# Nanobody substitutions against the flagellar secretion chaperone FliS

The target was the bacterial flagellar secretion chaperone FliS.

Target sequence: MAFRKKGLASYGEVSIQAGTAYADSVQLIQMLFDGLIDSLSAAEGQVERNEIEAKGQSLSRATRILLGLQGSLDIEKGGEIAANLADLYDYCTRRLMHANLKNDLEAIQEVKRLISEVREAWAQVPELLQQQQVASVG

Starting nanobody, numbered sequentially along the chain: QVQLVQSGGGLVQAGGSLRLSCAASVRISDLLMIGWYRQAPGKQRELVADIIAGRTENYADSGKGRFTISRDNAKNTVYLQMNRLKPEDTAVYYCHAEDSRNLGEEAWGQGTQVTVSS

All structures described here, and all gains, losses and neutral results, were estimated by computation rather than measured.

Variant 1. Changing the binder's threonine 56 to serine, in CDR2, had a negative predicted effect relative to the starting design, which remained the reference. Thr56 had rested against target Leu67, whereas serine only grazed target Leu67 and Gly68. Among other shifts, binder Ile52 lost contact with target Gly68, and binder Asn58 with target Leu67. Serine lacks threonine's methyl group, which probably supplied useful nonpolar contact with the leucine.

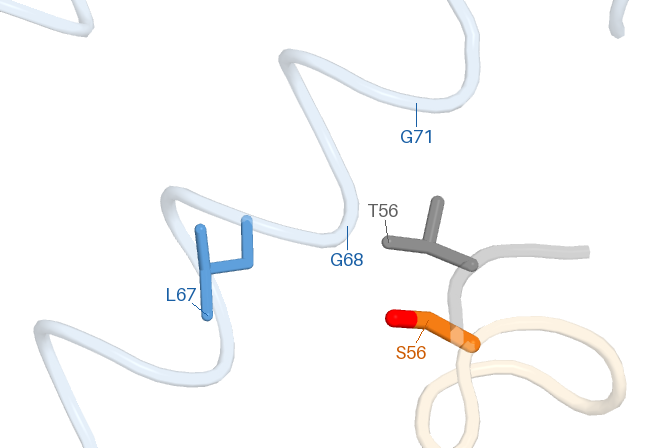
Threonine 56 to serine beside target Leu67, Gly68 and Gly71, with the old side chain in gray, the new one in orange and target residues in blue. The close-ups each come from a single predicted structure, whose polar contacts are dashed; the text counts only contacts that most of the models share.

Variant 2. For methionine 33 to aspartate, in CDR1, the predicted effect was strongly negative. Met33 had lain against target Arg64, and the variant could not be placed reliably on FliS. Although aspartate might seem a natural partner for arginine, the result suggests that this position needed a long, nonpolar side chain against the arginine's hydrocarbon stem.

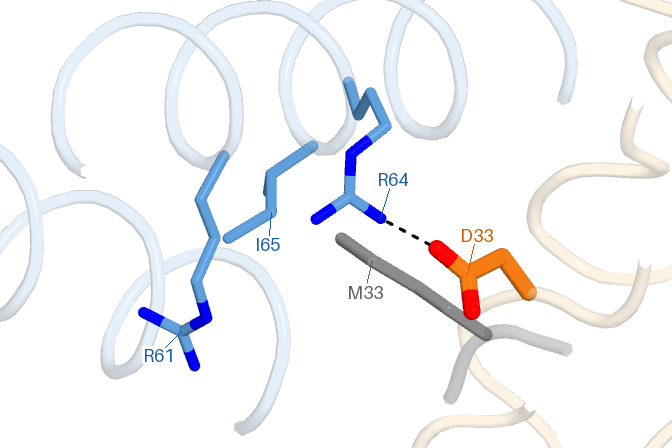
Methionine 33 to aspartate, with target Arg61, Arg64 and Ile65.

Variant 3. Substitution of arginine 55 to glycine, in CDR2, gave a positive predicted effect, and this variant became the reference. Arg55 had only brushed target Gly71 and Ser72, and glycine made no consistent contact. Elsewhere, binder framework residue Gln44 gained a hydrogen bond to target Glu53, binder Leu47 met target Arg64, and binder Met33 moved from target Arg64 to Arg61. Contacts with target Leu67 and Gly68 were lost. All these shifts except the hydrogen bond had also appeared in variant 1, so they explain little. Removing a positive charge near an arginine-bearing target surface, or freeing the loop backbone, may have helped.

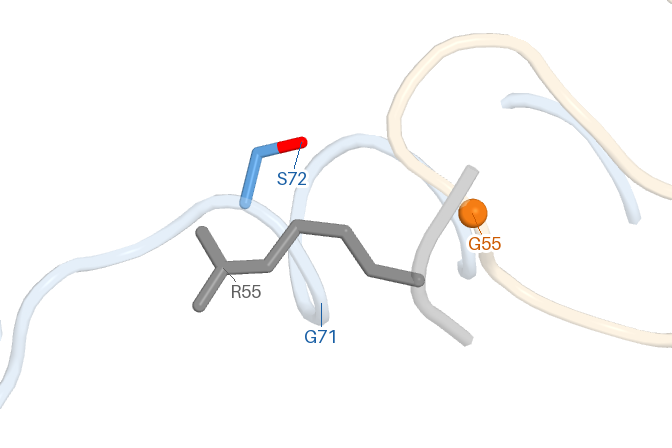
Arginine 55 to glycine, with target Gly71 and Ser72.

Variant 4. The binder's leucine 32 was changed to asparagine, in CDR1, with a strongly negative predicted effect. The leucine had nestled against Met31 and Leu32 of the target, a hydrophobic patch on a helix. With asparagine, no dependable arrangement of the complex emerged, plausibly because a polar amide is a poor cover for such a patch.

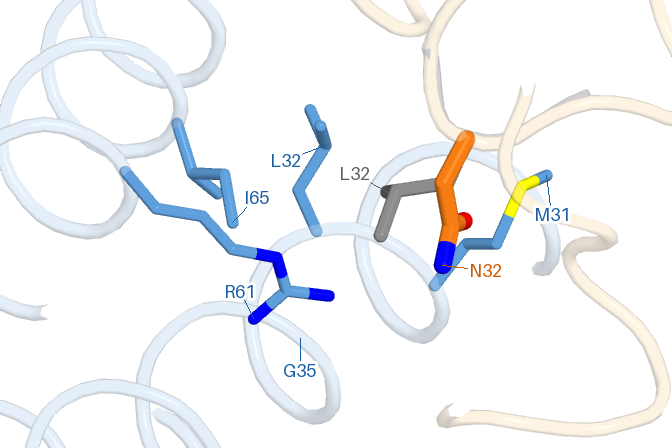
Binder leucine 32 to asparagine, overlaid on the earlier design's pose, with target Met31, Leu32, Gly35, Arg61 and Ile65.

Variant 5. The predicted effect of isoleucine 52 to glutamine, in CDR2, was strongly negative. Ile52 had sat against target Arg64, while the variant's position on FliS was too uncertain to assign contacts. The loss of a compact hydrophobic side chain beside the arginine's stem was a likely cause.

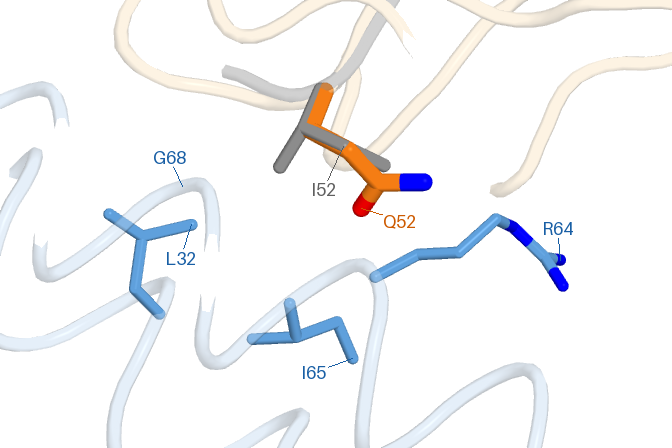
Isoleucine 52 to glutamine, superimposed on the earlier design's pose, with target Leu32, Arg64, Ile65 and Gly68.

Variant 6. Changing the binder's leucine 32 to serine produced a large negative predicted effect. In place of the leucine's fit against target Met31 and Leu32, there was again no trustworthy model of the complex. Two polar residues of different sizes had fared alike, pointing to a need for hydrophobic bulk here.

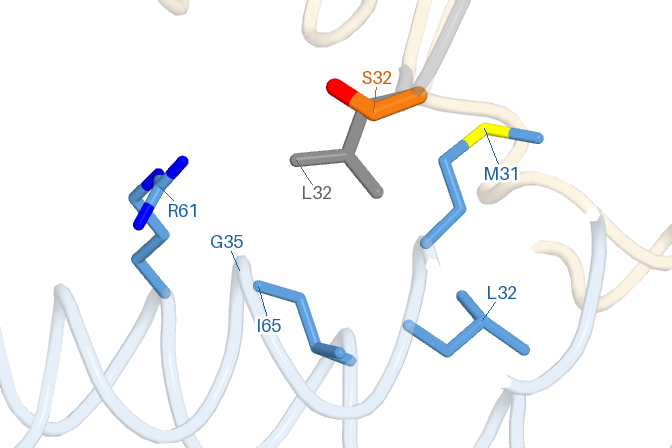
Binder leucine 32 to serine, overlaid on the earlier design's pose, with target Met31, Leu32, Gly35, Arg61 and Ile65.

Variant 7. With serine 100 to glycine, in CDR3, the predicted effect was positive, and the substitution joined Gly55 in the reference. Ser100 had pressed against target Met31, which glycine only skimmed. No new contact accounted for the gain. Glycine may have relieved crowding or avoided holding a hydroxyl against a nonpolar surface.

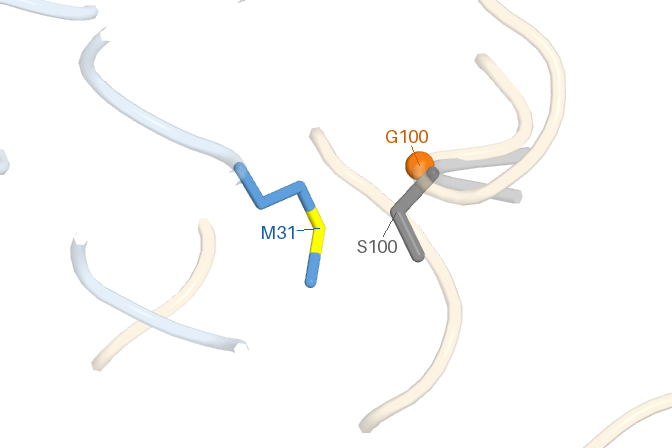
Serine 100 to glycine, with target Met31.

Variant 8. Isoleucine 52 to leucine had a negative predicted effect. Isoleucine's firm contact with target Arg64 gave way to glancing contacts with target Leu32, Arg64, Ile65 and Gly68. The two side chains share their size and nonpolar character but branch at different carbons, so shape appeared to matter as well.

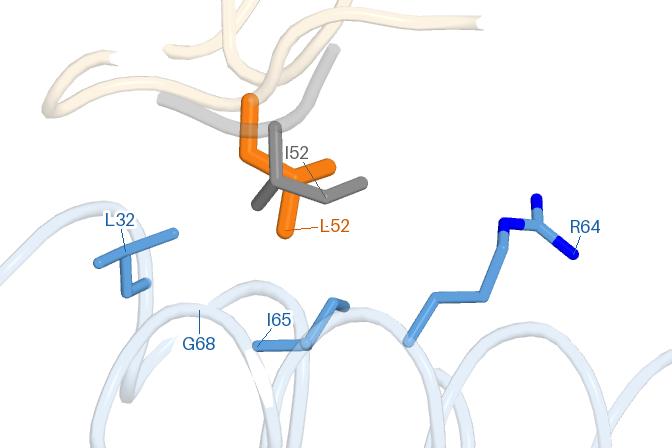
Isoleucine 52 to leucine, with target Leu32, Arg64, Ile65 and Gly68.

Variant 9. For alanine 53 to valine, in CDR2, the predicted effect was essentially neutral, and the reference kept alanine. Valine turned light contacts with target Leu28, Met31 and Leu32 into close packing, but binder Leu103 lost its contact with target Gly35. The gain and the loss may have offset each other.

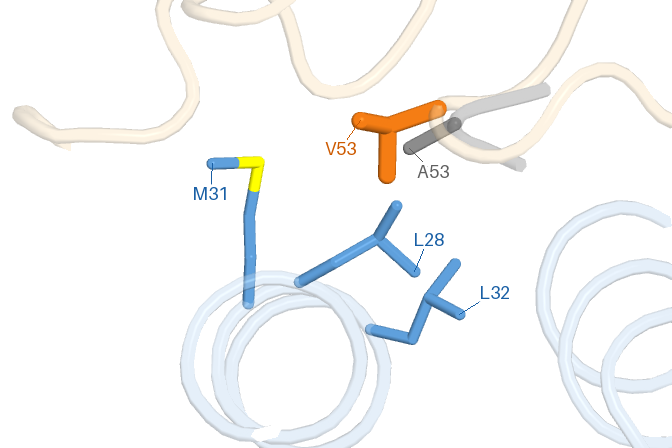
Alanine 53 to valine, with target Leu28, Met31 and Leu32.

Variant 10. Substitution of isoleucine 52 to alanine was strongly negative in its predicted effect. Where isoleucine had reached target Arg64, alanine made no lasting contact with FliS. Binder Met33 gained contact with that arginine and lost target Ile65. Alanine was presumably too short to fill the space, which would explain why it fared worse than leucine.

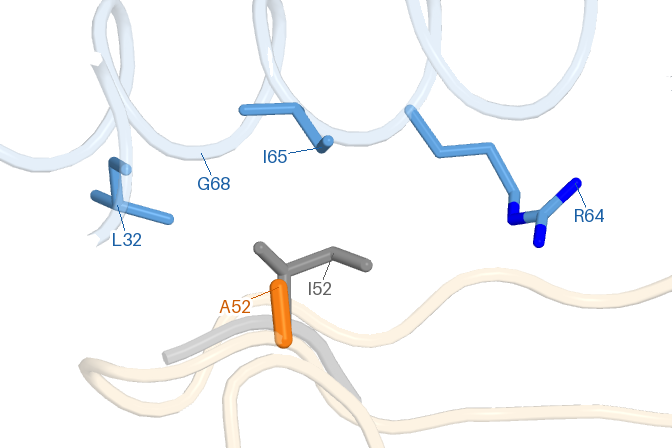
Isoleucine 52 to alanine, with target Leu32, Arg64, Ile65 and Gly68.

Variant 11. When glycine 54 was changed to tyrosine, in CDR2, the predicted effect was strongly negative. Glycine had scarcely reached target Leu28. Tyrosine formed a hydrogen bond to the backbone of target Ser25 and lay against target Ser25, Leu28, Ile29, Leu32 and Ser72, while binder Gln44 lost its hydrogen bond to target Glu53. The richer local contacts did not explain the outcome. The loop may have depended on glycine's backbone freedom, or the ring may have disturbed the wider fit.

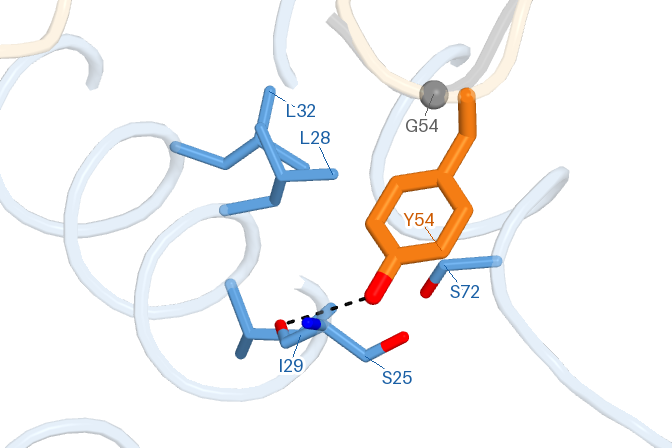
Glycine 54 to tyrosine, with target Ser25, Leu28, Ile29, Leu32 and Ser72.

Variant 12. Isoleucine 52 to glutamine, this time in the reference carrying Gly100, again had a strongly negative predicted effect. Glutamine replaced the packing against target Arg64 with a hydrogen bond to that residue's backbone, and binder Thr56 lost contact with target Leu67. The polar bond apparently could not make up for the lost nonpolar fit.

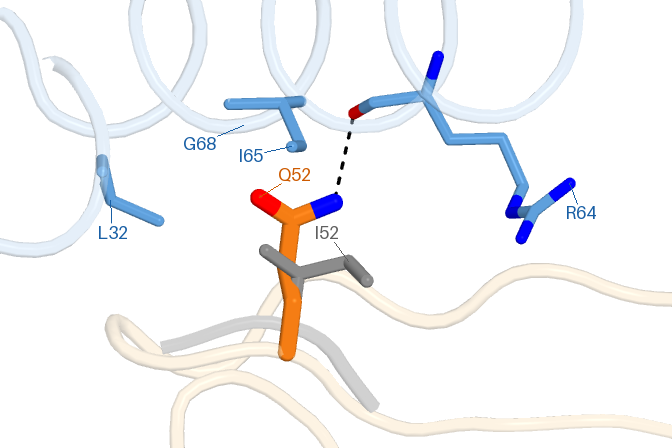
Isoleucine 52 to glutamine, with the earlier binder overlaid on the new pose beside target Leu32, Arg64, Ile65 and Gly68.

Variant 13. Aspartate 50 to tyrosine, in CDR2, brought a large negative predicted effect. Asp50 had formed a salt bridge with target Arg64, whereas tyrosine simply leaned against it. Binder Ile52 shifted from that arginine to target Leu32 and Ile65, and binder Gln44 and Thr56 lost their respective contacts with target Glu53 and Leu67. The charge pair probably helped to position the surrounding interface.

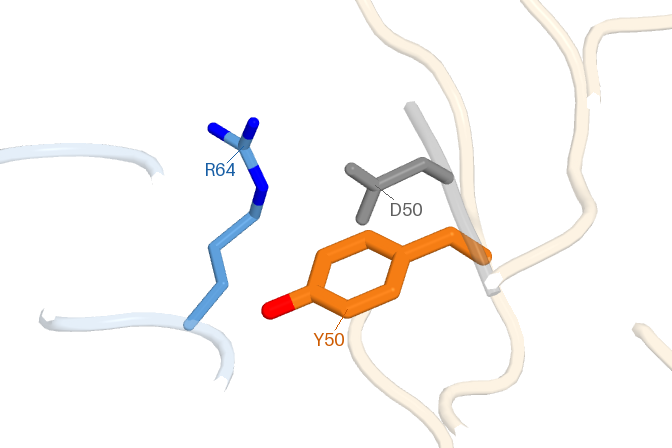
Aspartate 50 to tyrosine, with target Arg64.

Variant 14. The predicted effect of glycine 100 to leucine was strongly negative. Glycine had only skimmed target Met31, while leucine settled against target Met31 and Leu32, and the nanobody shifted on FliS. The binder's own Leu32 left that patch for target Arg64 and Ile65. The new leucine seemed to displace an established hydrophobic contact, consistent with glycine being favored over serine at this position.

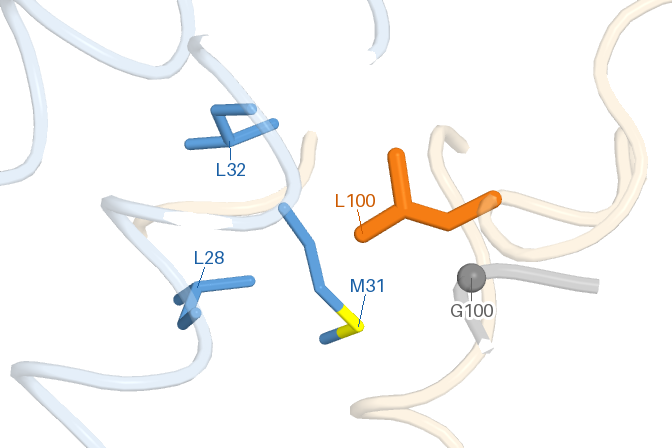
Glycine 100 to leucine, with target Leu28, Met31 and Leu32.

Variant 15. Changing asparagine 58 to tyrosine, in CDR2, had a positive predicted effect, and the substitution was kept. Asn58 had contacted target Arg64 in the reference, and tyrosine spanned both target Arg64 and Leu67. Binder Met33 also gained contact with target Arg64, and binder Ala53 with target Leu32. The aromatic ring likely offered a broad surface suited to both the arginine and the neighboring leucine, while leaving the salt bridge from binder Asp50 intact.

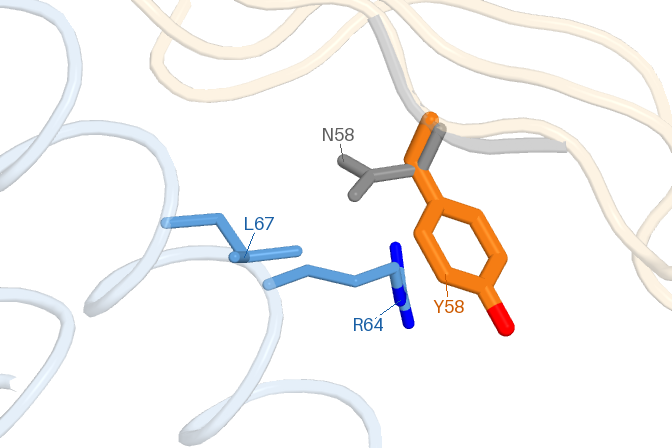
Asparagine 58 to tyrosine, with target Arg64 and Leu67.

The best design overall was variant 15, which combined arginine 55 to glycine, serine 100 to glycine and asparagine 58 to tyrosine. Relative to the starting nanobody, the predicted effect was strongly positive, and the interface was modelled with confidence.

Final sequence: QVQLVQSGGGLVQAGGSLRLSCAASVRISDLLMIGWYRQAPGKQRELVADIIAGGTEYYADSGKGRFTISRDNAKNTVYLQMNRLKPEDTAVYYCHAEDGRNLGEEAWGQGTQVTVSS

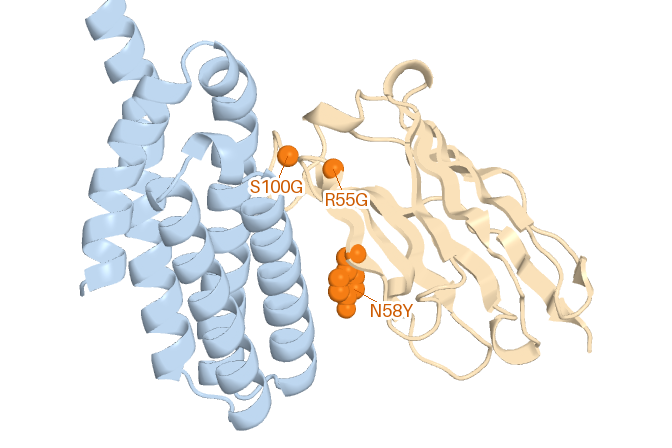
The final complex, with FliS in pale blue, the nanobody in pale orange and side chains that differ from the start as orange spheres.

Overall, the predictions favored a binder that surrounded target Arg64 and covered the hydrophobic patch at target Met31 and Leu32. Around the arginine, this meant an acidic residue at binder position 50, a long nonpolar one at 33, isoleucine's particular shape at 52 and an aromatic ring at 58, with threonine at 56 against target Leu67. The patch was best served by leucine at binder position 32, with glycine at 100 apparently leaving it room. Glycine was also preferred at 54 and 55, while 53 accepted alanine or valine. Binder Glu98, Gln44 and Leu103 contacted target Arg61, Glu53 and the Asp34–Gly35 pair, respectively, but were never substituted. The predictions argued against polar replacements at binder positions 32, 33 and 52, loss of the salt bridge at 50, and bulky side chains at 54 or 100, even when these added contacts.